Client: A tryptophan on a helix of Ribonuclease HII from Cyanophyceae stands out at the site this nanobody covers.

The target is: MPITPTLEQESRLWQQGLSRVAGVDEVGRGCWAGPVVAAAVVLPPGLAQADQIPLVRDSKTLNARQRQALAPQIMSQCLRWGLGLATVTEIDWLNIQQATYLAMQRALEQVTPWDYALVDGTLSAKTNLGGAWQAIVRGDTQCYSIACAAILAKVSRDQWLSHLGHRYPEYGWERNKGYGTREHQQALQRLGVTPWHRQSFGPIRAIGFGRGKGEPDRC

The starting nanobody is: QVQLVESGGGLVQAGGSLRLSCAASGFTISRRAMAWYRQAPGKEREWVAAIIESLGVTRYADSVKGRFTISRDNAKNTVYLQMNSLKPEDTAVYYCNVELQGPGFDITDYWGQGTQVTVSA

Predicted starting complex, target first:
């Protein structure tokens, strides 16, 4: 039987009187190019399982067109939703872990006020997201609100990378979304880095052609 | 509408100090990563310092570590760069920068007009 996200964690918090529960997820942590993006989703308290959007339940099997169709349905179901990102520049100043936290903070900012956050993955207990939170390992498969956030983040980042790929078509970003595919690596070897490449990442540093915003491959 | 206005530049002897200001409008700096860049004549613009408030982090280029300090005053919506022990190599136009997430999830760079710093030998 396939594992599908439920409202169990959200319902537990709602029953405790925490009405504004945010599901949070990010996308793009492993990419060689572009920002890391997070989404925060606050659902109506007391949302029933029967009201879950069915395709969100099966989100791992979705293609890009299906995710794009789901995004407005998710947005209309939310009390509030928000997107946040950390730029290539911020990833290089920090590291990908801290940049991911920054993106999540910014997403949660867009849904202020919120009472409690359910966050995909593993975070240090010392992480400050601006309120109370709990990490849920593989939360996009367990929590409906996190699964909704995952779709919103993925659709938004994919659109951003596709738009940017029109300006830099030889890197294949419209297809690979900034991940280190063979096409992406071959373009890097032939053409070098762009301002949108994460110069702090090993594969990009190894190329040695780095060009950053006002700071080519030195810090 | 987003605007950054730098001030506080001028002529100073080597070893001296200046404090640059960047007054921001059209957004609140308190939750943003703010940065200073500089550009000497005939050279590419280079990053100098950044402050990321939500993480309590400041970062500096190696060439200015120990001499420059970035800070902010959220009530005045202003970022500062305190520049001490100035060297002729620090001569440049200094720019304030922010990258903002705009409508439609776009990332837009905003720059001020710059303020000239000239360090005489």
């Amino acid at each position: 039987m396939p594992i599908t996200p439920t409202l169990e964690q959200e319902s537990r918090l709602w029953q405790q009187g925490l009405s504004r529960v945010a599901g949070v997820d990010e996308v793009g942590r492993g990419c060689w190019a572009g920002p890391v993006v997070a989404a925060a989703v606050v659902l109506p308290p007391g949302l029933a399982q029967a009201d879950q959007i069915p395709l969100v339940r099966d989100s791992k099997t979705l293609n890009a067109r299906q995710r794009q169709a789901l995004a407005p349905q998710i947005m209309s179901q939310c009390l509030r939703w928000g997107l946040g990102l950390a730029t290539v520049t911020e990833i290089d100043w920090l590291n990908i872990q801290q940049a991911t936290y920054l993106a999540m903070q910014r997403a949660l900012e867009q849904v202020t006020p919120w009472d409690y956050a359910l966050v995909d993955g593993t975070l240090s207990a010392k992480t400050n997201l601006g309120g109370a939170w709990q990490a849920i390992v593989r939360g996009d498969t367990q929590c409906y609100s996190i699964a909704c956030a995952a779709i919103l983040a993925k659709v938004s980042r994919d659109q951003w990378l596709s738009h940017l790929g029109h300006r830099y078509p030889e890197y294949g970003w419209e297809r690979n979304k900034g991940y280190g595919t063979r096409e992406h690596q071959q373009a890097l070897q032939r053409l070098g880095v762009t301002p949108w490449h994460r110069q702090s990442f090993g594969p990009i540093r190894a190329i040695g052609f780095g060009r950053g915003k006002g700071e080519p491959d030195r810090c | 509408q987003v605007q950054l206005v730098e001030s506080g530049g001028g002529l100073v002897q080597a070893g001296g100090s200046l404090r640059l200001s960047c007054a921001a409008s059209g957004f609140t700096i308190s939750r943003r990563a703010m940065a200073w860049y500089r550009q000497a004549p005939g050279k590419e613009r280079e990053w100098v310092a950044a402050i990321i408030e939500s993480l309590g982090v400041t970062r500096y280029a190696d060439s200015v570590k120990g001499r420059f300090t970035i800070s902010r005053d959220n009530a005045k919506n202003t970022v500062y760069l305190q520049m001490n022990s100035l060297k002729p190599e620090d001569t440049a136009v200094y720019y304030c920068n922010v990258e903002l997430q705009g409508p439609g999830f776009d990332i837009t760079d905003y720059w001020g007009q710059g303020t000239q710093v000239t360090v005489s030998a």

What surrounds that tryptophan?

Consultant: Target W93 lies against nanobody A35, W47 and A50. Nearby, CDR2 covers target L94 and L102, while CDR3 reaches the target strand carrying L83 and L85. All structures and mutation effects here come from computation, with nothing measured experimentally.

Client: With that nanobody as the working design, what does S54H+I107P do?

Consultant: S54 in CDR2 hydrogen-bonds to target Q105, and I107 in CDR3 rests against target L85, T87 and W160. Predicted affinity decreases sharply. No reliable pose emerges, so contacts cannot explain it. Proline might distort the loop, or histidine might be too bulky.

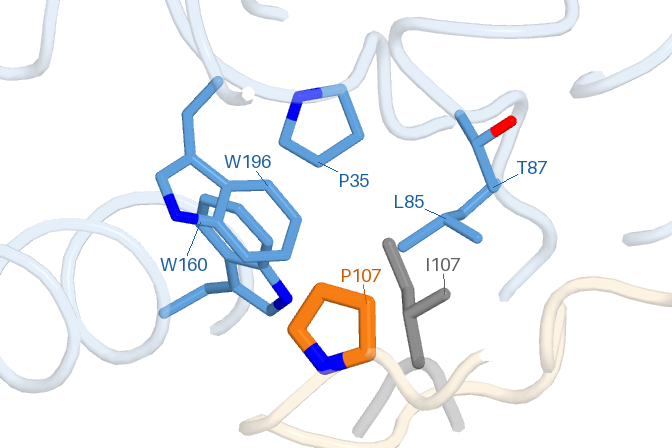
I107P is shown near target L85, T87 and W160, with the old side chain gray, the new one orange and target residues blue. Each close-up shows one of several predicted models, with close polar atoms joined by dashes; the discussion ignores those that don't recur across predictions.

Client: What about I107V, at that same isoleucine?

Consultant: Predicted affinity is essentially unchanged, and I107 stays. Valine keeps target L85 and T87 but no longer reaches W160, suggesting that this contact contributes little.

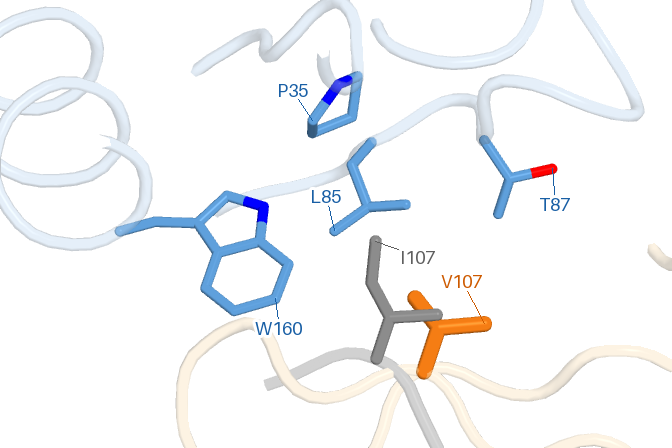
I107V is shown with target P35, L85, T87 and W160.

Client: In CDR2, I52 lies against target L94 and L102. How does I52L fare?

Consultant: It is predicted to weaken binding. Leucine touches the same residues, but nanobody L55 trades target L94 for Y101, and nanobody R59 loses its hydrogen bond to the target W93 backbone. New hydrogen bonds elsewhere apparently fail to compensate, so isoleucine's shape may suit this patch better.

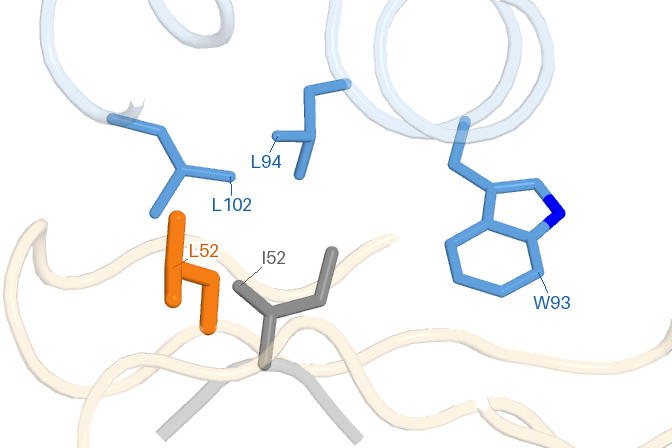
I52L appears beside target W93, L94 and L102.

Client: And E99Q in CDR3?

Consultant: E99 contacts and hydrogen-bonds to target T87 and T89, and forms a salt bridge with target K213. With glutamine, predicted affinity decreases. The threonine contacts survive, so the likely cost is losing the salt bridge while gaining nothing in return.

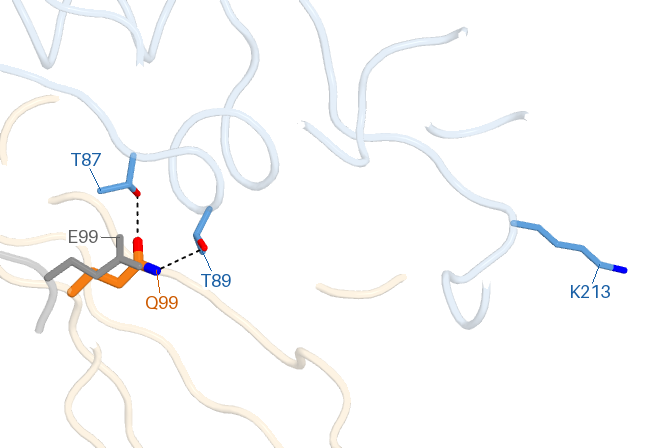
E99Q is drawn with target T87, T89 and K213.

Client: What happens with L55K+I107D?

Consultant: L55 in CDR2 touches target L94 and Q98, while I107 meets target L85, T87 and W160. The pair is predicted to weaken binding greatly, and leaves no dependable pose to inspect. Burying charges against nonpolar surfaces is a plausible penalty at either position.

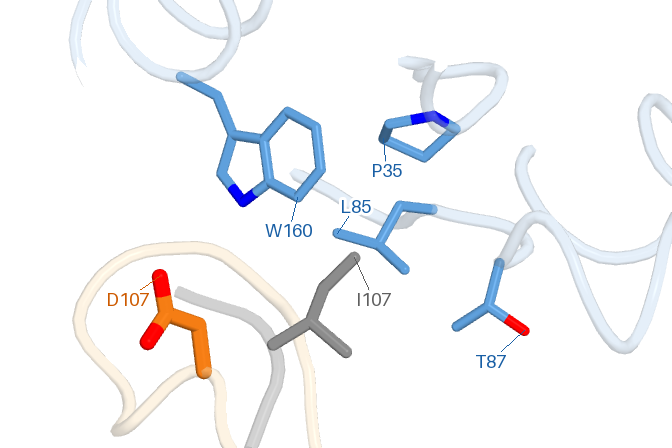
I107D, overlaid on the earlier design's pose, is shown near target L85, T87 and W160.

Client: F105 in CDR3 sits against target V37, L83, L85 and S156. What does F105L do?

Consultant: Predicted affinity increases, and this becomes the working design. Leucine retains those contacts, and its backbone gains a hydrogen bond to target W160. A smaller hydrophobic side chain may let the loop settle more comfortably.

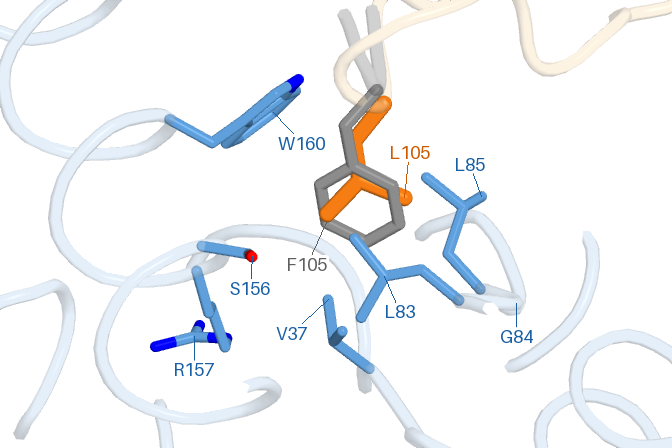
F105L is shown among target V37, L83, L85, S156 and W160.

Client: R32 in CDR1 lies close to another positive charge, target R106. What about R32Y?

Consultant: Predicted binding stays about level, so R32 remains. Tyrosine only grazes target R106, and nanobody L105 loses target S156. Any relief from repulsion seems to bring no net benefit.

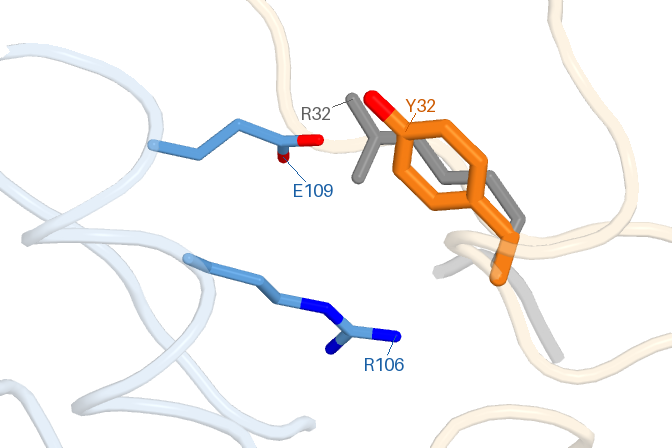
R32Y appears with target R106 and E109.

Client: How does the design with I29S+R31T compare?

Consultant: In CDR1, I29 has no consistent target contact, and the R31 backbone hydrogen-bonds to target R106. Together the mutations are predicted to strengthen binding, and both are kept. S29 and T31 each hydrogen-bond to target E109. T31 also retains the backbone bond and nestles against target Q105 and E109. Small hydroxyl groups plausibly suit that carboxylate, though neither mutation can be credited alone.

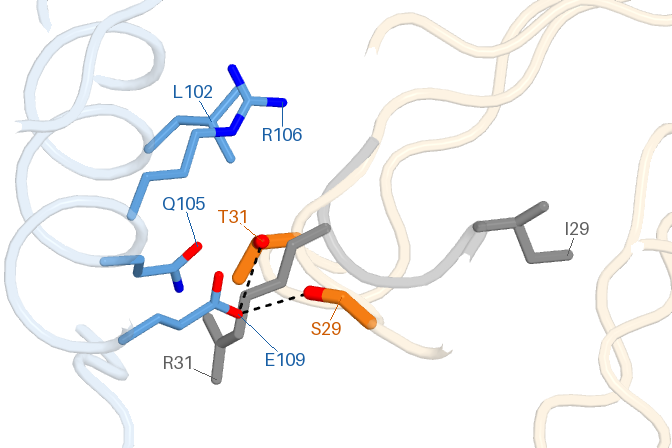
I29S+R31T is drawn with target L102, Q105, R106 and E109.

Client: Between those positions, S30 makes no lasting contact. What does S30Y do?

Consultant: It increases predicted affinity, so Y30 joins the working design. The tyrosine lies against target E109 and hydrogen-bonds to it through its own backbone. Nanobody T31 now leans on target R106, while nanobody R32 is no longer close to that charge. The gain may reflect better seating of the whole loop.

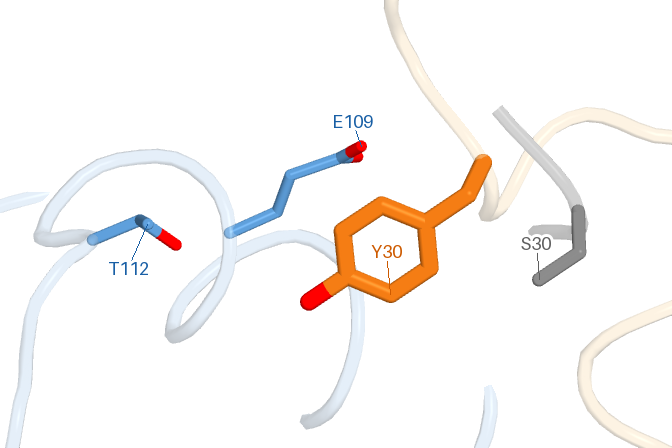
S30Y is shown beside target E109 and T112.

Client: And I52Y+R59K in CDR2?

Consultant: I52 covers target L94 and L102. R59 touches target W93 and hydrogen-bonds to its backbone and to target Q98. Predicted affinity decreases. Y52 adds contact with target E90, but K59, while keeping the backbone bond, loses the Q98 bond and moves its packing to target L94. Nanobody A35 also loses target W93, so a looser fit around the tryptophan may be responsible.

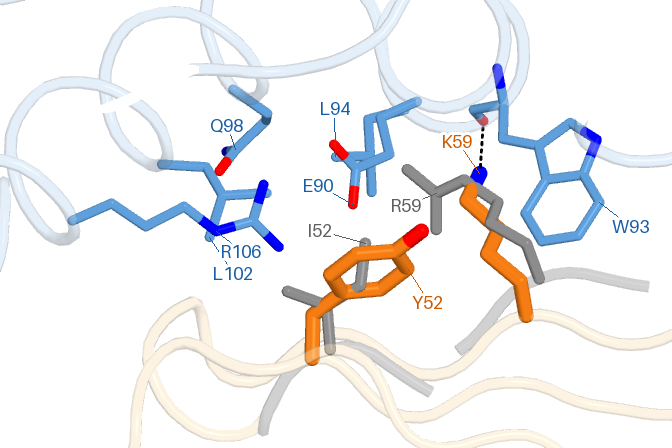
I52Y+R59K appears with target E90, W93, L94, Q98 and L102.

Client: What comes of S54T+L55V?

Consultant: S54 hydrogen-bonds to target Q105 through side chain and backbone, and L55 contacts target L94, Q98 and L102. There is a large decrease in predicted affinity. Both replacements merely brush the target. Each branches close to the backbone, which may stop this turn from fitting against the helix.

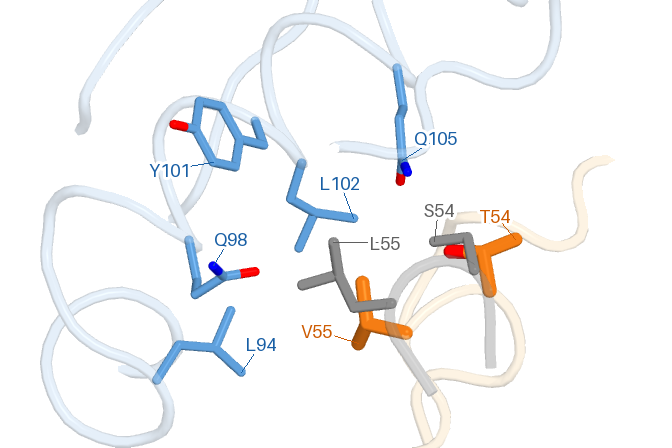
S54T+L55V is shown near target L94, Q98, L102 and Q105.

Client: How about Y30S+A33V?

Consultant: Y30 rests on target E109, and A33 lightly touches target E90, W93 and R106. This design is predicted to weaken binding substantially. S30 hydrogen-bonds to target E109 and V33 presses against target E90 and W93, while nanobody L55 loses target Q98. Removing tyrosine undoes an earlier gain, and valine may add crowding.

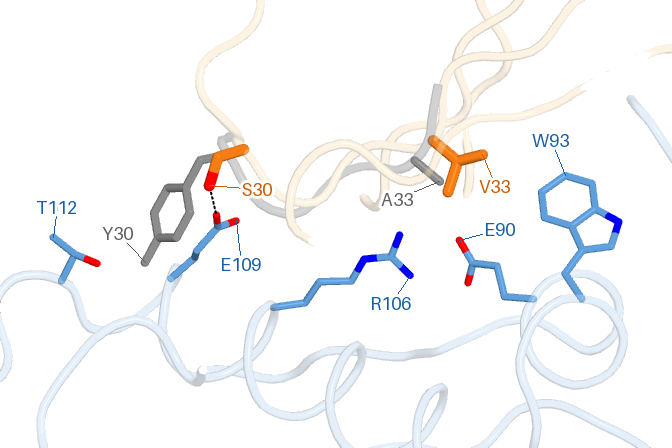
Y30S+A33V is drawn with target E90, W93, R106 and E109.

Client: What if S54D alone replaces the serine bonded to target Q105?

Consultant: Predicted affinity decreases steeply. Aspartate touches target L102 and forms a salt bridge with target R106, but also approaches the negative target E109. The pose shifts, and nanobody S29 and Y30 lose their hydrogen bonds to E109. The salt bridge apparently cannot make up for the arrangement that a small, neutral serine allows.

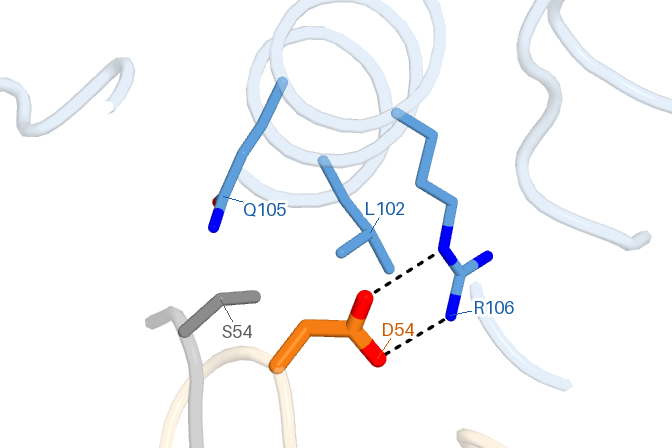
S54D appears beside target L102, Q105 and R106.

Client: What is the prediction for Y30N+L105W?

Consultant: Y30 contacts target E109, and L105 lies against target V37, L83, G84 and L85. The combination is predicted to weaken binding markedly. N30 finds no stable partner, and W105 leaves that patch for target W160. Tryptophan may be too large there, but the loss in CDR1 could matter too.

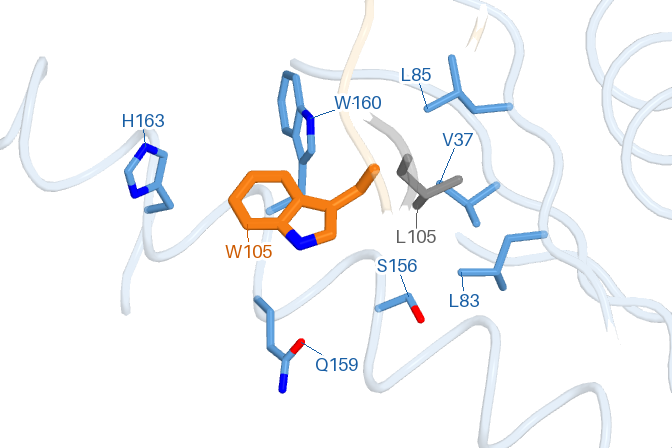
L105W is shown with target V37, L83, L85 and W160.

Client: And for S29K+Q101R?

Consultant: S29 hydrogen-bonds to target E109. Q101 in CDR3 sits over target G84 and hydrogen-bonds to the backbone of target L83 and L85. Predicted affinity decreases greatly. Without a trustworthy pose the cause is uncertain, though arginine may be unable to reproduce the amide's pairing with the strand.

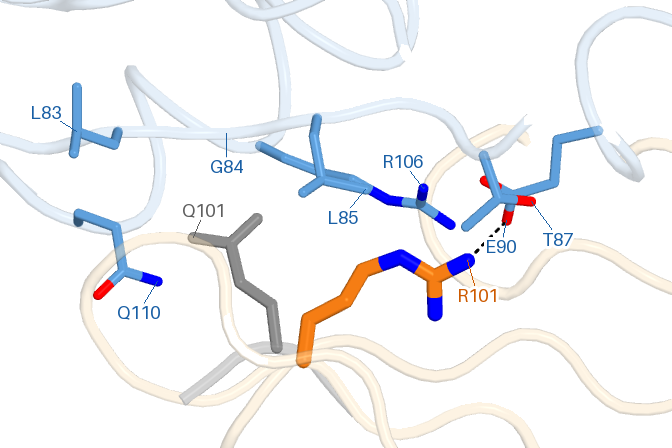
Q101R is drawn near target L83, G84, L85 and R106.

Client: What does T31R+E99H do?

Consultant: T31 contacts target Q105, R106 and E109, whereas E99 by now only skims target T87. Predicted affinity increases, and both mutations enter the working design. In a shifted pose, H99 fits against target T87, T89 and E90, hydrogen-bonding to T87 and, through its backbone, to target R106. R31 makes only glancing contacts. Nanobody S29 and Y30 lose their bonds to target E109, and Y30 bonds to target N128 instead. Histidine's broader contact could explain why it fares differently from glutamine, but its effect is not isolated.

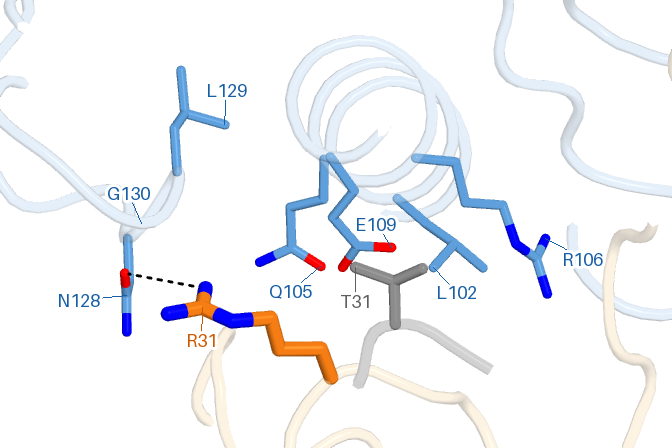
T31R appears among target L102, Q105, R106, E109 and N128.

Client: How does R32Y+L105V fare?

Consultant: R32 now lies against target R106 and forms a salt bridge with target E109, while L105 contacts target L83 and L85. These mutations are predicted to weaken binding considerably. Y32 has only faint contact with target L102 and R106, V105 keeps the strand contacts, and nanobody Y30 loses its bond to target N128. Although R32Y is neutral in the earlier pose, here it removes a salt bridge, which may be costly. Valine's shorter reach could also contribute.

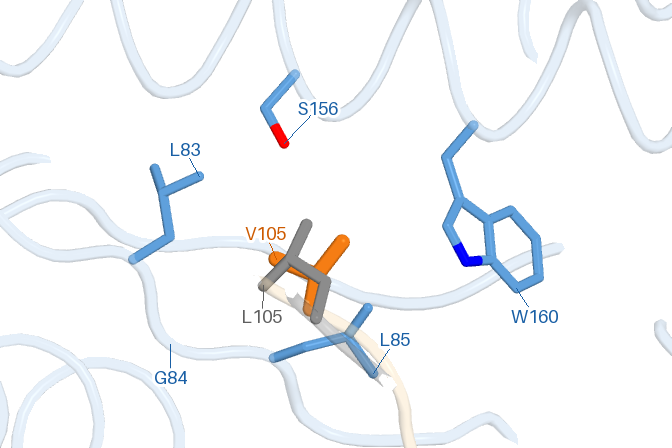
L105V is shown with target L83, G84, L85 and W160.

Client: Which design comes out best overall?

Consultant: The one carrying I29S+S30Y+E99H+F105L, with position 31 back at its original arginine. Its predicted affinity is far above the starting nanobody's, and its interface is modelled with confidence. Positions are counted sequentially along the chain, without an antibody numbering scheme.

Its sequence is: QVQLVESGGGLVQAGGSLRLSCAASGFTSYRRAMAWYRQAPGKEREWVAAIIESLGVTRYADSVKGRFTISRDNAKNTVYLQMNSLKPEDTAVYYCNVHLQGPGLDITDYWGQGTQVTVSA

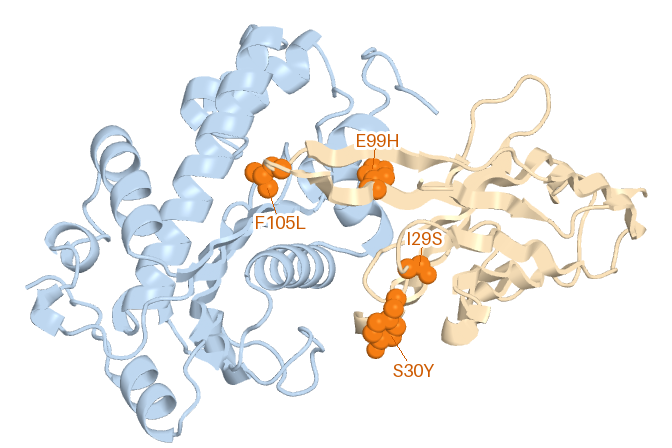
The final complex is shown with the target pale blue, the nanobody pale orange and side chains that differ from the start as orange spheres.

Client: So what does this target want from a binder?

Consultant: The predictions favor enclosing target W93 with small residues at nanobody positions 33, 35 and 50, flanked by aromatic Y37 and W47. Along the neighboring helical surface, they favor hydrophobic I52 and L55 on the nanobody, a small, neutral S54 to bond with target Q105, and R59 reaching the target backbone.

At the target's L83 to L85 strand, they favor an amide at nanobody position 101 for backbone hydrogen bonds, leucine at 105, and isoleucine or valine at 107. In the final pose, nanobody H99 covers target T87, T89 and E90, nanobody Y30 reaches target N128, and nanobody R32 pairs with target E109.

They disfavor aspartate at nanobody position 54, leucine at 52 and glutamine at 99. Paired mutations also argue, less directly, against charges at 55 and 107, proline at 107, and extra bulk at 33, 54, 101 or 105. A new contact is no guarantee of stronger predicted binding when it unsettles those around it.